The target was peptidase S1 from Alphaproteobacteria, or possibly one domain of it. Its site was a surface of strands and loops bearing both charged and hydrophobic side chains.

Target sequence: MLVKNLAAALALSVTAVSVGPATAQNINADPNYETVQLSTGFTPDPHYIRLQSGGSIDAQTISNSCRGFISDAPDVRLHFEAGQLPLLISALSDSDTTLVINAPNGRWYCDDDSGDGLNPSVRFDPAMSGRYEIWVGTYGGRSLEETRLSISELYSQ

Starting antibody Fv: VH: EVQLVQSGAEVKKPGSSVKVSCKASGYTSTYQVDSWVRQAPGQGLEWMGEIEFYNGITYYAQKFQGRVTITADESTSTAYMELSSLRSEDTAVYYCARSDFLHFTLGAYWGQGTLVTVSS VL: NFMLTQPHSVSESPGKTVTISCTRSSGSSGRSSVQWYQQRPGSAPTTVIYRRDKRASGVPDRFSGSIDSSSNSASLTISGLKTEDEADYYCQSRFMKAFLTVFGGGTKLTVL

In silico complex, binder last:
Amino acid sequence: MLVKNLAAALALSVTAVSVGPATAQNINADPNYETVQLSTGFTPDPHYIRLQSGGSIDAQTISNSCRGFISDAPDVRLHFEAGQLPLLISALSDSDTTLVINAPNGRWYCDDDSGDGLNPSVRFDPAMSGRYEIWVGTYGGRSLEETRLSISELYSQ
Amino acid sequence: EVQLVQSGAEVKKPGSSVKVSCKASGYTSTYQVDSWVRQAPGQGLEWMGEIEFYNGITYYAQKFQGRVTITADESTSTAYMELSSLRSEDTAVYYCARSDFLHFTLGAYWGQGTLVTVSS
Amino acid sequence: NFMLTQPHSVSESPGKTVTISCTRSSGSSGRSSVQWYQQRPGSAPTTVIYRRDKRASGVPDRFSGSIDSSSNSASLTISGLKTEDEADYYCQSRFMKAFLTVFGGGTKLTVL
């Protein structure tokens, strides 16, 4: 009887599986729109990127504080060399949108425009040097919406 | 008032290239997008590609990849579309269309069209 | 491949309402904005509707656009038809990957 249980325990190695490699690739997937290299004092400021916001992934699966639906791959990858100014990342669309950002410290930052006034905006103060992965999401899940992403040290949208 | 003016009609031989220009007046956004659309006689509209003036990034329809080159001169608000290795089936009216990043996925404004005739 | 399908032609009497459909083919995972263009014979196209339902400047309010995400379709509706509305109408959309832009095959509107 114990031998049969040990044989079943050997099956656990196969669970390795290893689907892990495919999962690791999603973290480093090429962005849908652009990889951007900026250093403090960049011009023109803001730096704008045209994209279509939205996707099929519920942002709450990434962090409970995030809202809306995003694509699998990041929309934009930013490599930033920070200086003394804050970094502001914001989105403008005719539709209700959200921002989901993985910052160089590995933490998730989220904002939405539900409620009172402004488009979604995330402020980094102090700004961090390193890689930012940026998603712009939508409510309603199925629509892709024309969106202008802004990366700025001076302005929010 | 925004106006797009294209270069004049051209007659070309098979195997040659054509370069059509499109100049905007009254529209000077740094964030211009210029798109190119053609229409063969009796046929519909066919998207060829576009350029973002701001960063020089181009997008081309797969059908034209390798034969089309779109360029822009930001200082004159002028875009150019060059189509190489011309064939008789490239006979068409070529339109430019211009917009700002956010307002349209294709142009808000259209040029008058440029007839390119490819004949042996 | 990405396609937008429109009826080849539609006709209707002055004063009536017509709807022109535009249906996205397979391979679309979401619903992008749809634009509509009018082209009269011998003329360049002009924009009628952008971003699914916004009228371009100077376009009468009897022109309207709509989208139905559940059926992957968009519609241009023209009410109070006038003889000057006789033209070819094209829908256009963009697909997220590679920013591919596609036109529908066009619809010839005849006002009888």
């Amino acid at each position: 009887m114990l031998v049969k249980n040990l044989a079943a325990a050997l099956a656990l190695s196969v669970t390795a599986v290893s689907v892990g490699p495919a999962t690791a690739q999603n973290i480093n997937a090429d962005p849908n729109y652009e990889t951007v290299q900026l250093s403090t004092g960049f011009t023109p400021d803001p730096h704008y990127i045209r994209l279509q916001s939205g996707g099929s992934i519920d942002a709450q699966t990434i962090s409970n504080s995030c809202r809306g639906f995003i694509s699998d791959a990041p929309d934009v990858r930013l490599h930033f060399e920070a200086g003394q100014l804050p970094l502001l990342i914001s989105a403008l669309s005719d539709s209700d949108t959200t921002l989901v950002i993985n910052a160089p410290n590995g933490r998730w930052y989220c904002d939405d425009d539900s409620g009172d006034g402004l488009n979604p905006s995330v402020r980094f103060d102090p700004a961090m040097s390193g890689r930012y992965e940026i998603w712009v999401g939508t409510y309603g899940g199925r629509s892709l919406e024309e969106t202008r992403l802004s990366i700025s040290e001076l302005y929010s949208q | 008032e925004v106006q797009l003016v294209q270069s004049g009609a051209e007659v070309k031989k098979p195997g040659s290239s054509v370069k059509v220009s499109c100049k905007a007046s009254g529209y000077t956004s740094t964030y211009q997008v210029d798109s190119w659309v053609r229409q063969a006689p009796g046929q519909g509209l066919e998207w060829m590609g576009e350029i973002e003036f701001y960063n020089g990034i181009t997008y081309y329809a797969q059908k034209f990849q390798g034969r089309v080159t779109i360029t822009a001169d930001e200082s004159t608000s002028t875009a150019y579309m060059e189509l190489s290795s011309l064939r008789s089936e490239d006979t068409a009216v070529y339109y430019c269309a211009r917009s700002d990043f956010l307002h349209f996925t294709l142009g808000a404004y259209w040029g008058q069209g440029t007839l390119v005739t490819v004949s042996s | 491949n990405f396609m937008l399908t429109q009826p080849h032609s539609v006709s209707e009497s002055p004063g009536k309402t017509v709807t022109i459909s535009c249906t996205r083919s397979s391979g679309s995972s979401g619903r992008s904005s749809v634009q509509w263009y009018q082209q009269r014979p011998g003329s360049a196209p002009t924009t009628v509707i952008y971003r699914r339902d916004k009228r371009a400047s100077g376009v009468p309010d009897r022109f309207s656009g709509s989208i139905d995400s559940s059926s992957n379709s968009a519609s241009l509706t023209i009410s109070g038809l006038k003889t000057e509305d006789e033209a070819d109408y094209y829908c256009q959309s963009r697909f997220m990957k590679a920013f591919l832009t596609v036109f529908g095959g066009g619809t010839k509107l005849t006002v009888l």

All structures and outcomes described here were computed predictions, and none was verified by measurement. Residues are numbered sequentially along each chain, with H: and L: marking the binder's heavy and light chains and target residues left unprefixed. Each candidate was compared with the parent sequence, the best design up to that point.

The first candidate had serine in place of H:Tyr54 (CDR-H2) and lysine in place of L:Arg51 (CDR-L2), and the predicted effect was strongly beneficial. The serine gave up the tyrosine's contact with Pro44, while the lysine kept the salt bridge to Asp94, added one to Glu145 and hydrogen-bonded to Ser95. The binder shifted, its heavy chain leaving Tyr48 for Leu92 and Asp94. Shedding the bulky ring may have permitted this move, although neither edit was tested alone. Both were carried forward.

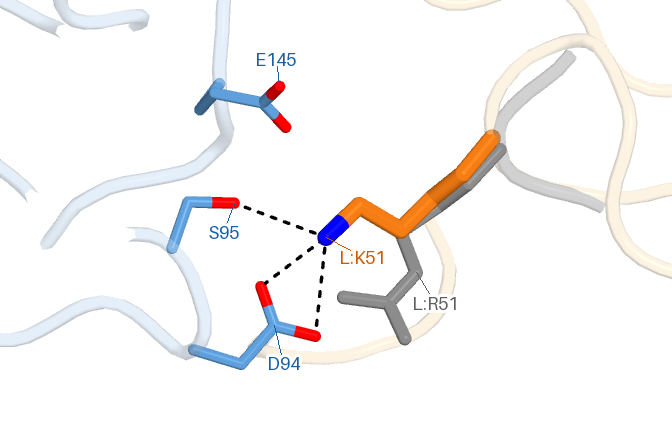
Lysine (new, orange) in place of L:Arg51 (old, gray) near target Asp94, Ser95 and Glu145 (blue), with the old binder laid onto the new pose. Here and below, any dashes link polar atoms that lie close in one sampled model; only those that persist from model to model count as bonds in the text.

With threonine in place of H:Val33 (CDR-H1) and tyrosine in place of H:Ser54, predicted binding was far worse than that of the parent sequence. The valine had only grazed Arg50, and the serine had made no stable contact. The candidate could not be placed reliably on the target, so contacts could not explain the loss.

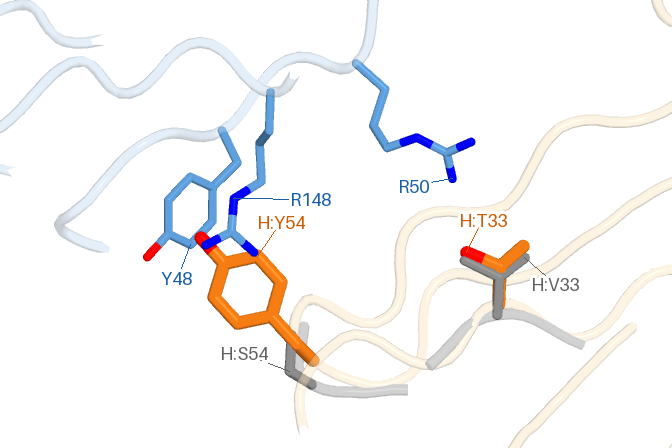
Threonine in place of H:Val33 and tyrosine in place of H:Ser54, laid onto the parent pose near Tyr48, Arg50 and Arg148.

With glutamate in place of L:Met96 and serine in place of L:Ala98, both in CDR-L3, modelled binding far surpassed that of the parent sequence. The methionine had rested against Tyr33 and Gln52, whereas the glutamate lay against Leu144. The serine made a backbone hydrogen bond to Gln52 that the alanine had lacked. Elsewhere, H:Leu102 met Thr147 and L:Arg31 settled against Arg142 and Leu144, although L:Lys51 lost Glu145. The more polar pair may have seated the loop better, and both edits were kept.

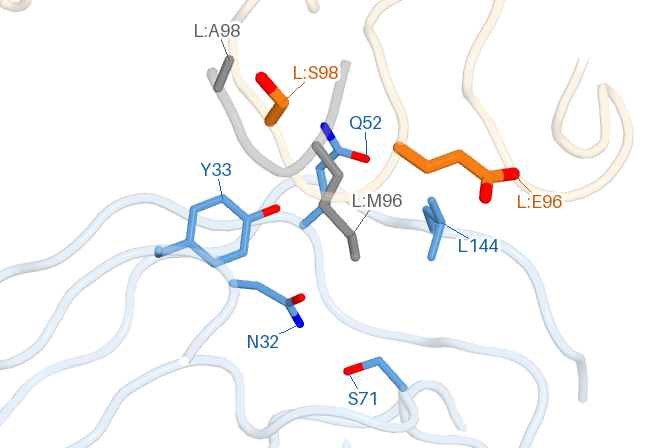
Glutamate in place of L:Met96 and serine in place of L:Ala98, with Tyr33, Gln52 and Leu144.

Tryptophan in place of L:Arg94 and phenylalanine in place of L:Glu96, in the same loop, gave a large loss of predicted affinity. The tryptophan lay against Arg50, removing a close pairing of positive charges but also the salt bridge to Glu146. The phenylalanine contacted Tyr33, Arg50 and Leu51, and the pose shifted. The new aromatic packing apparently did not repay what was disrupted.

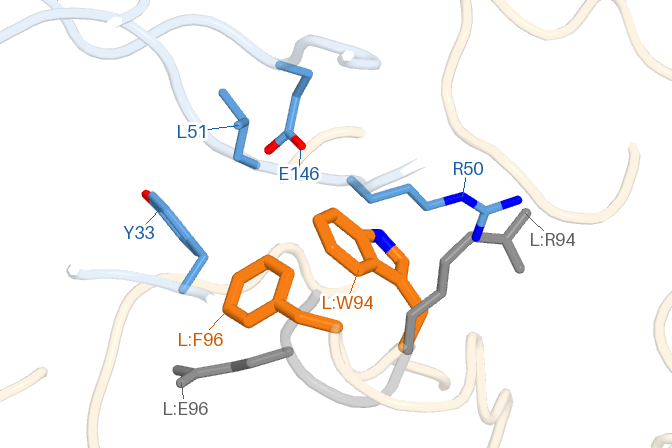
Tryptophan in place of L:Arg94 and phenylalanine in place of L:Glu96 near Tyr33, Arg50 and Glu146, with the old binder laid onto the new pose.

Aspartate in place of H:Val33 with threonine in place of L:Arg94 was predicted to be strongly detrimental. The aspartate gained a salt bridge to Arg148, but the short, neutral threonine only brushed Glu146, and H:Tyr31 left Leu92 and Arg148. This again suggested that pairing L:Arg94 with Glu146 was worth the nearby like charge.

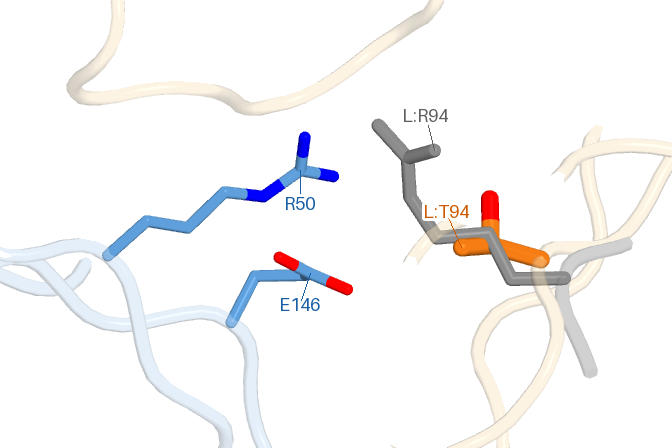
Threonine in place of L:Arg94 near Arg50 and Glu146, with the old binder laid onto the new pose.

With serine in place of H:Thr105 (CDR-H3) and arginine in place of L:Lys97 (CDR-L3), computed binding was worse than that of the parent sequence. Serine, a methyl group smaller, lost contact with Glu146. The arginine retained hydrogen bonds to Gln52 and Gly54, but not the lysine's packing against Asn32 and Tyr33 or its salt bridge to Asp75.

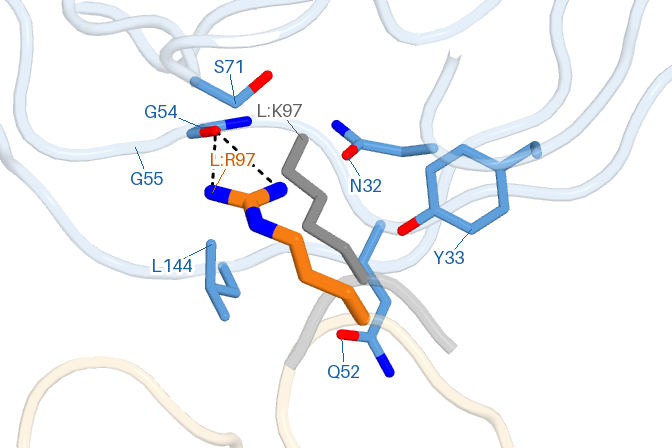
Arginine in place of L:Lys97, with Asn32, Tyr33, Gln52 and Gly54.

With lysine in place of L:Arg31 (CDR-L1) and arginine in place of L:Lys97, predicted binding trailed far behind that of the parent sequence. L:Lys31 kept the backbone hydrogen bond with Leu144 but lost Arg142. L:Arg97 reached Asp75 but left Asn32 and Tyr33, and the backbone of L:Phe95 no longer bonded to Gln52. Both edits preserved charge, so side-chain shape probably mattered.

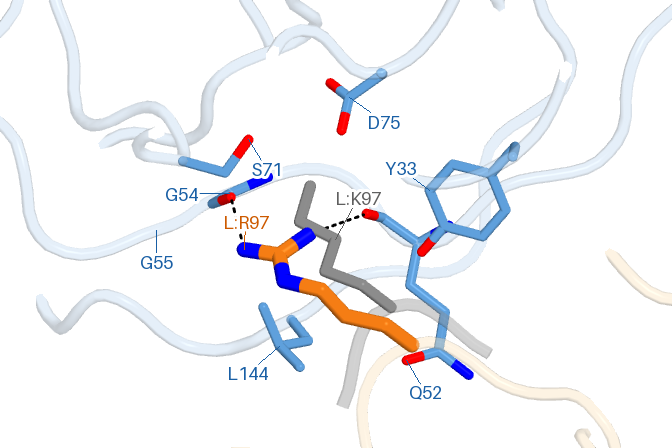
Arginine in place of L:Lys97, with Tyr33, Gln52, Asp75 and Leu144.

Leucine in place of H:Glu50 (CDR-H2) and histidine in place of L:Glu96 led to a large drop in predicted affinity. No dependable pose emerged. Leucine could not have kept the glutamate's salt bridge to Arg50, a plausible cost, but the histidine's share remained unknown.

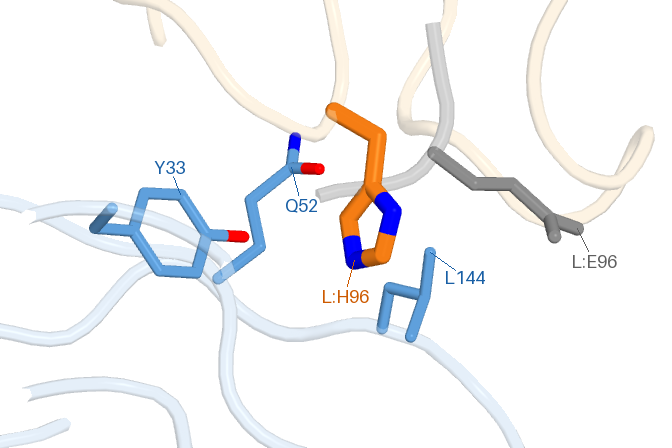
Histidine in place of L:Glu96, with Tyr33, Gln52 and Leu144.

A candidate with phenylalanine in place of L:Arg31 and leucine in place of L:Lys97 was assessed, and the computed effect was highly detrimental. The phenylalanine held neither Arg142 nor Leu144. The leucine kept only its backbone hydrogen bond to Gln52, having no amino group to offer Asp75 or the target's backbone. Hydrophobic side chains seemed poor substitutes for this basic pair.

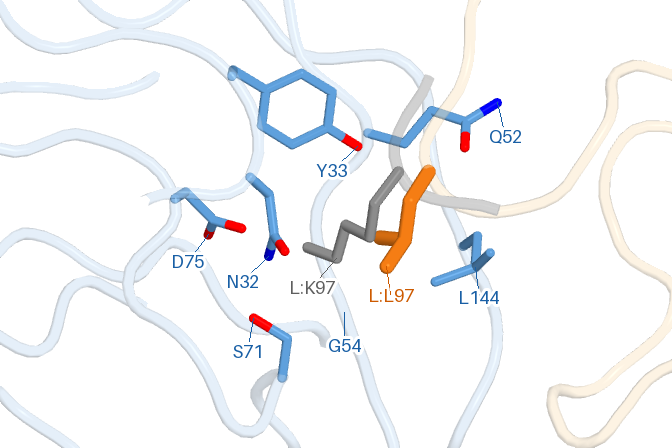
Leucine in place of L:Lys97, with Gln52, Gly54 and Asp75.

With asparagine in place of L:Arg52 (CDR-L2) and arginine in place of L:Lys97, binding was expected to be much worse than that of the parent sequence. The shorter, neutral asparagine lost both the salt bridge to Glu145 and the hydrogen bond to the Leu144 backbone. L:Arg97 reproduced the lysine's contacts here, which pointed toward the asparagine, although L:Phe95 also lost its bond to Gln52.

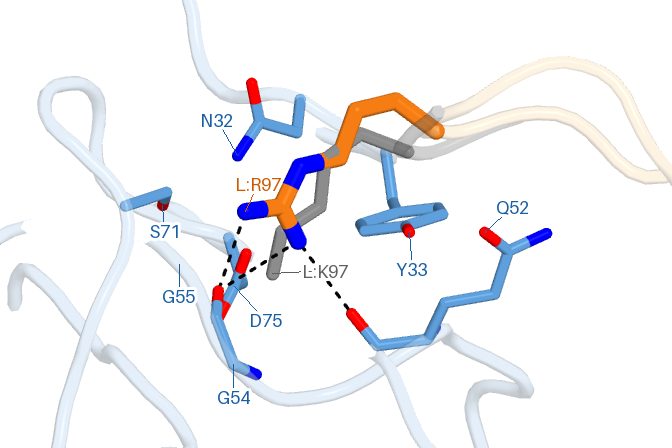
Arginine in place of L:Lys97, with Asn32, Tyr33, Gln52 and Asp75.

With lysine in place of H:Glu50 and phenylalanine in place of H:Glu52, both in CDR-H2, modelled binding fell far short of that of the parent sequence. Both glutamates had engaged Arg50, the first by a salt bridge and the second by packing. Repulsion between lysine and Arg50 was a reasonable inference, but the pose was too uncertain to show it.

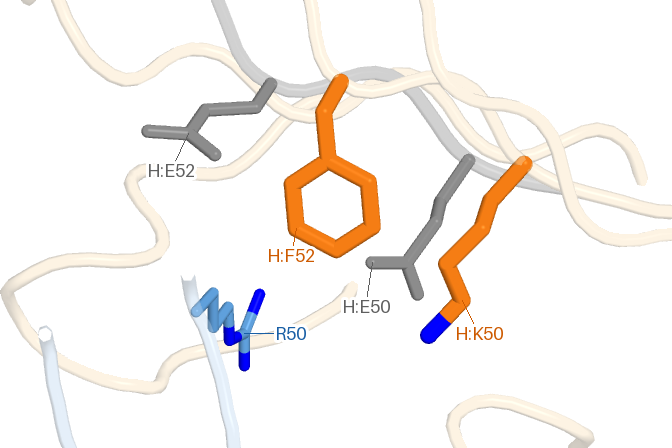
Lysine in place of H:Glu50 and phenylalanine in place of H:Glu52, with Arg50.

Arginine in place of L:Lys97 and lysine in place of L:Ser98 produced a loss of predicted affinity. L:Lys98 preserved the backbone hydrogen bond to Gln52, which therefore did not require serine. The arginine traded Asn32, Tyr33 and Asp75 for Ser71 and Leu144, perhaps because its broader tip fitted less readily, and L:Arg31 lost Arg142.

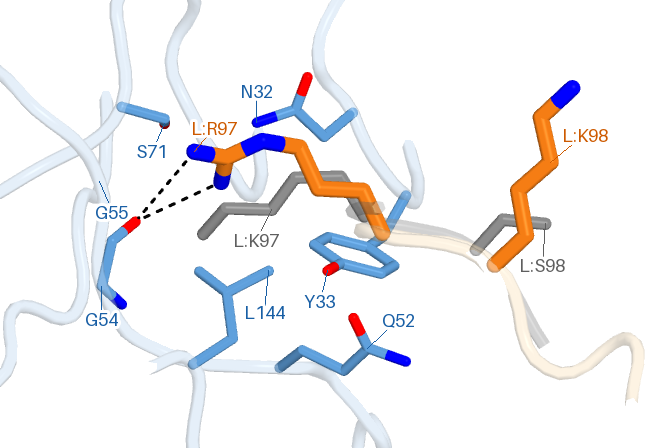
Arginine in place of L:Lys97 and lysine in place of L:Ser98, with Gln52, Ser71 and Leu144.

Phenylalanine in place of H:Leu102 (CDR-H3) with leucine in place of L:Glu96 was predicted to be severely detrimental. H:Leu102 had fitted against Leu92 and Thr147, and L:Glu96 against Leu144. Crowding by the ring or loss of the acid may have contributed, but there was no trustworthy pose to settle the cause.

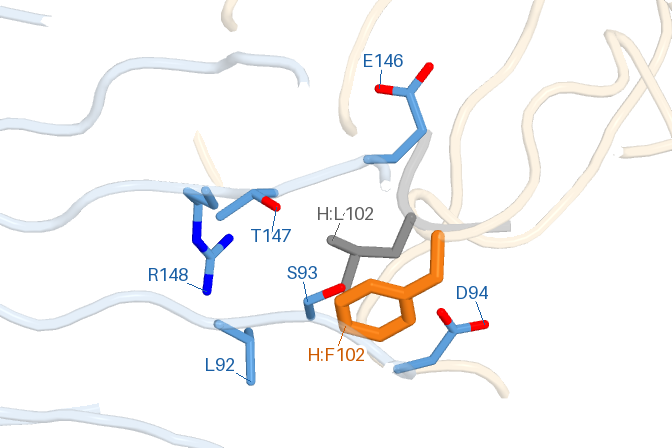
Phenylalanine in place of H:Leu102, with Leu92, Thr147 and Arg148.

With arginine in place of L:Lys51 and asparagine in place of L:Arg52, predicted binding was worse than that of the parent sequence. L:Arg51 formed salt bridges to Asp94 and Glu145 and a hydrogen bond to Ser95, while the asparagine again made no lasting contact. Recovering Glu145 from the neighbouring position may have softened the loss relative to the earlier asparagine candidate.

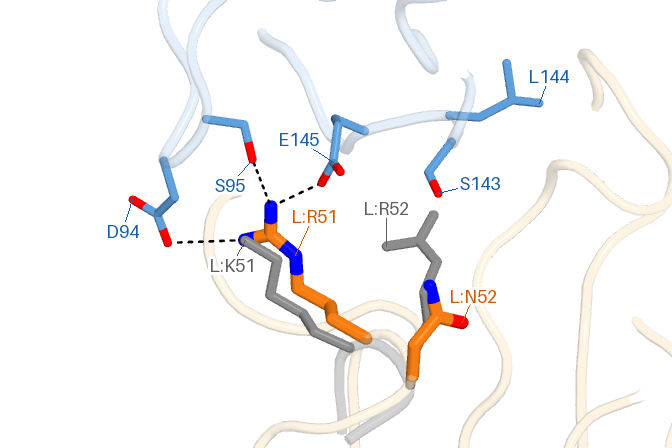
Arginine in place of L:Lys51 and asparagine in place of L:Arg52, with Asp94, Ser95, Leu144 and Glu145.

The best design overall was the third candidate, carrying H:Ser54, L:Lys51, L:Glu96 and L:Ser98. Its interface was modelled with confidence, and it was predicted to bind far better than the starting design.

Final sequence: VH: EVQLVQSGAEVKKPGSSVKVSCKASGYTSTYQVDSWVRQAPGQGLEWMGEIEFSNGITYYAQKFQGRVTITADESTSTAYMELSSLRSEDTAVYYCARSDFLHFTLGAYWGQGTLVTVSS VL: NFMLTQPHSVSESPGKTVTISCTRSSGSSGRSSVQWYQQRPGSAPTTVIYKRDKRASGVPDRFSGSIDSSSNSASLTISGLKTEDEADYYCQSRFEKSFLTVFGGGTKLTVL

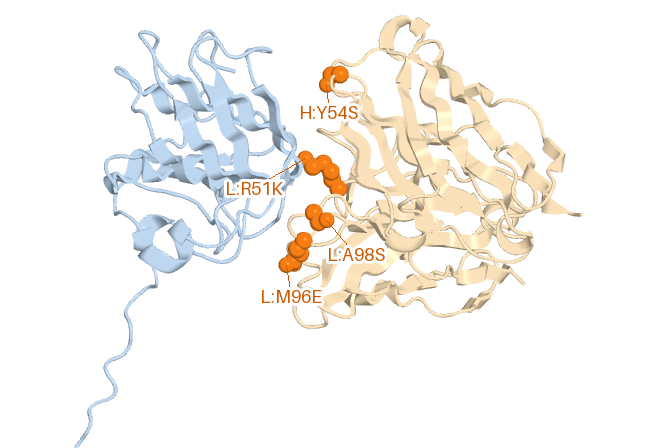
The final complex, with the target pale blue, the binder pale orange and side chains that differ from the start as orange spheres.

The predictions favored a binder that matched the target's charges: H:Glu50 opposite Arg50, and the basic L:Lys51, L:Arg52, L:Arg94 and L:Lys97 opposite Asp94, Glu145, Glu146 and Asp75, respectively. Backbone hydrogen bonds tied CDR-L3 to Gln52 and L:Arg31 to Leu144. Aromatic or aliphatic side chains supplied packing, with H:Tyr31, H:Phe101 and H:Leu102 around Leu92, Thr147 and Arg148, and L:Phe99 against Tyr33, Arg50 and Leu51. The preferred combinations also included the small, polar H:Ser54 and L:Ser98 and the acidic L:Glu96.

Because edits came in pairs, preferences at single positions remained inferences. The predictions disfavored candidates that removed the salt-bridging charges, enlarged H:Leu102, or put a ring or leucine in place of L:Glu96. Every candidate with arginine in place of L:Lys97 also fared worse, suggesting that the modelled site favored the right side-chain shape as well as the right charge.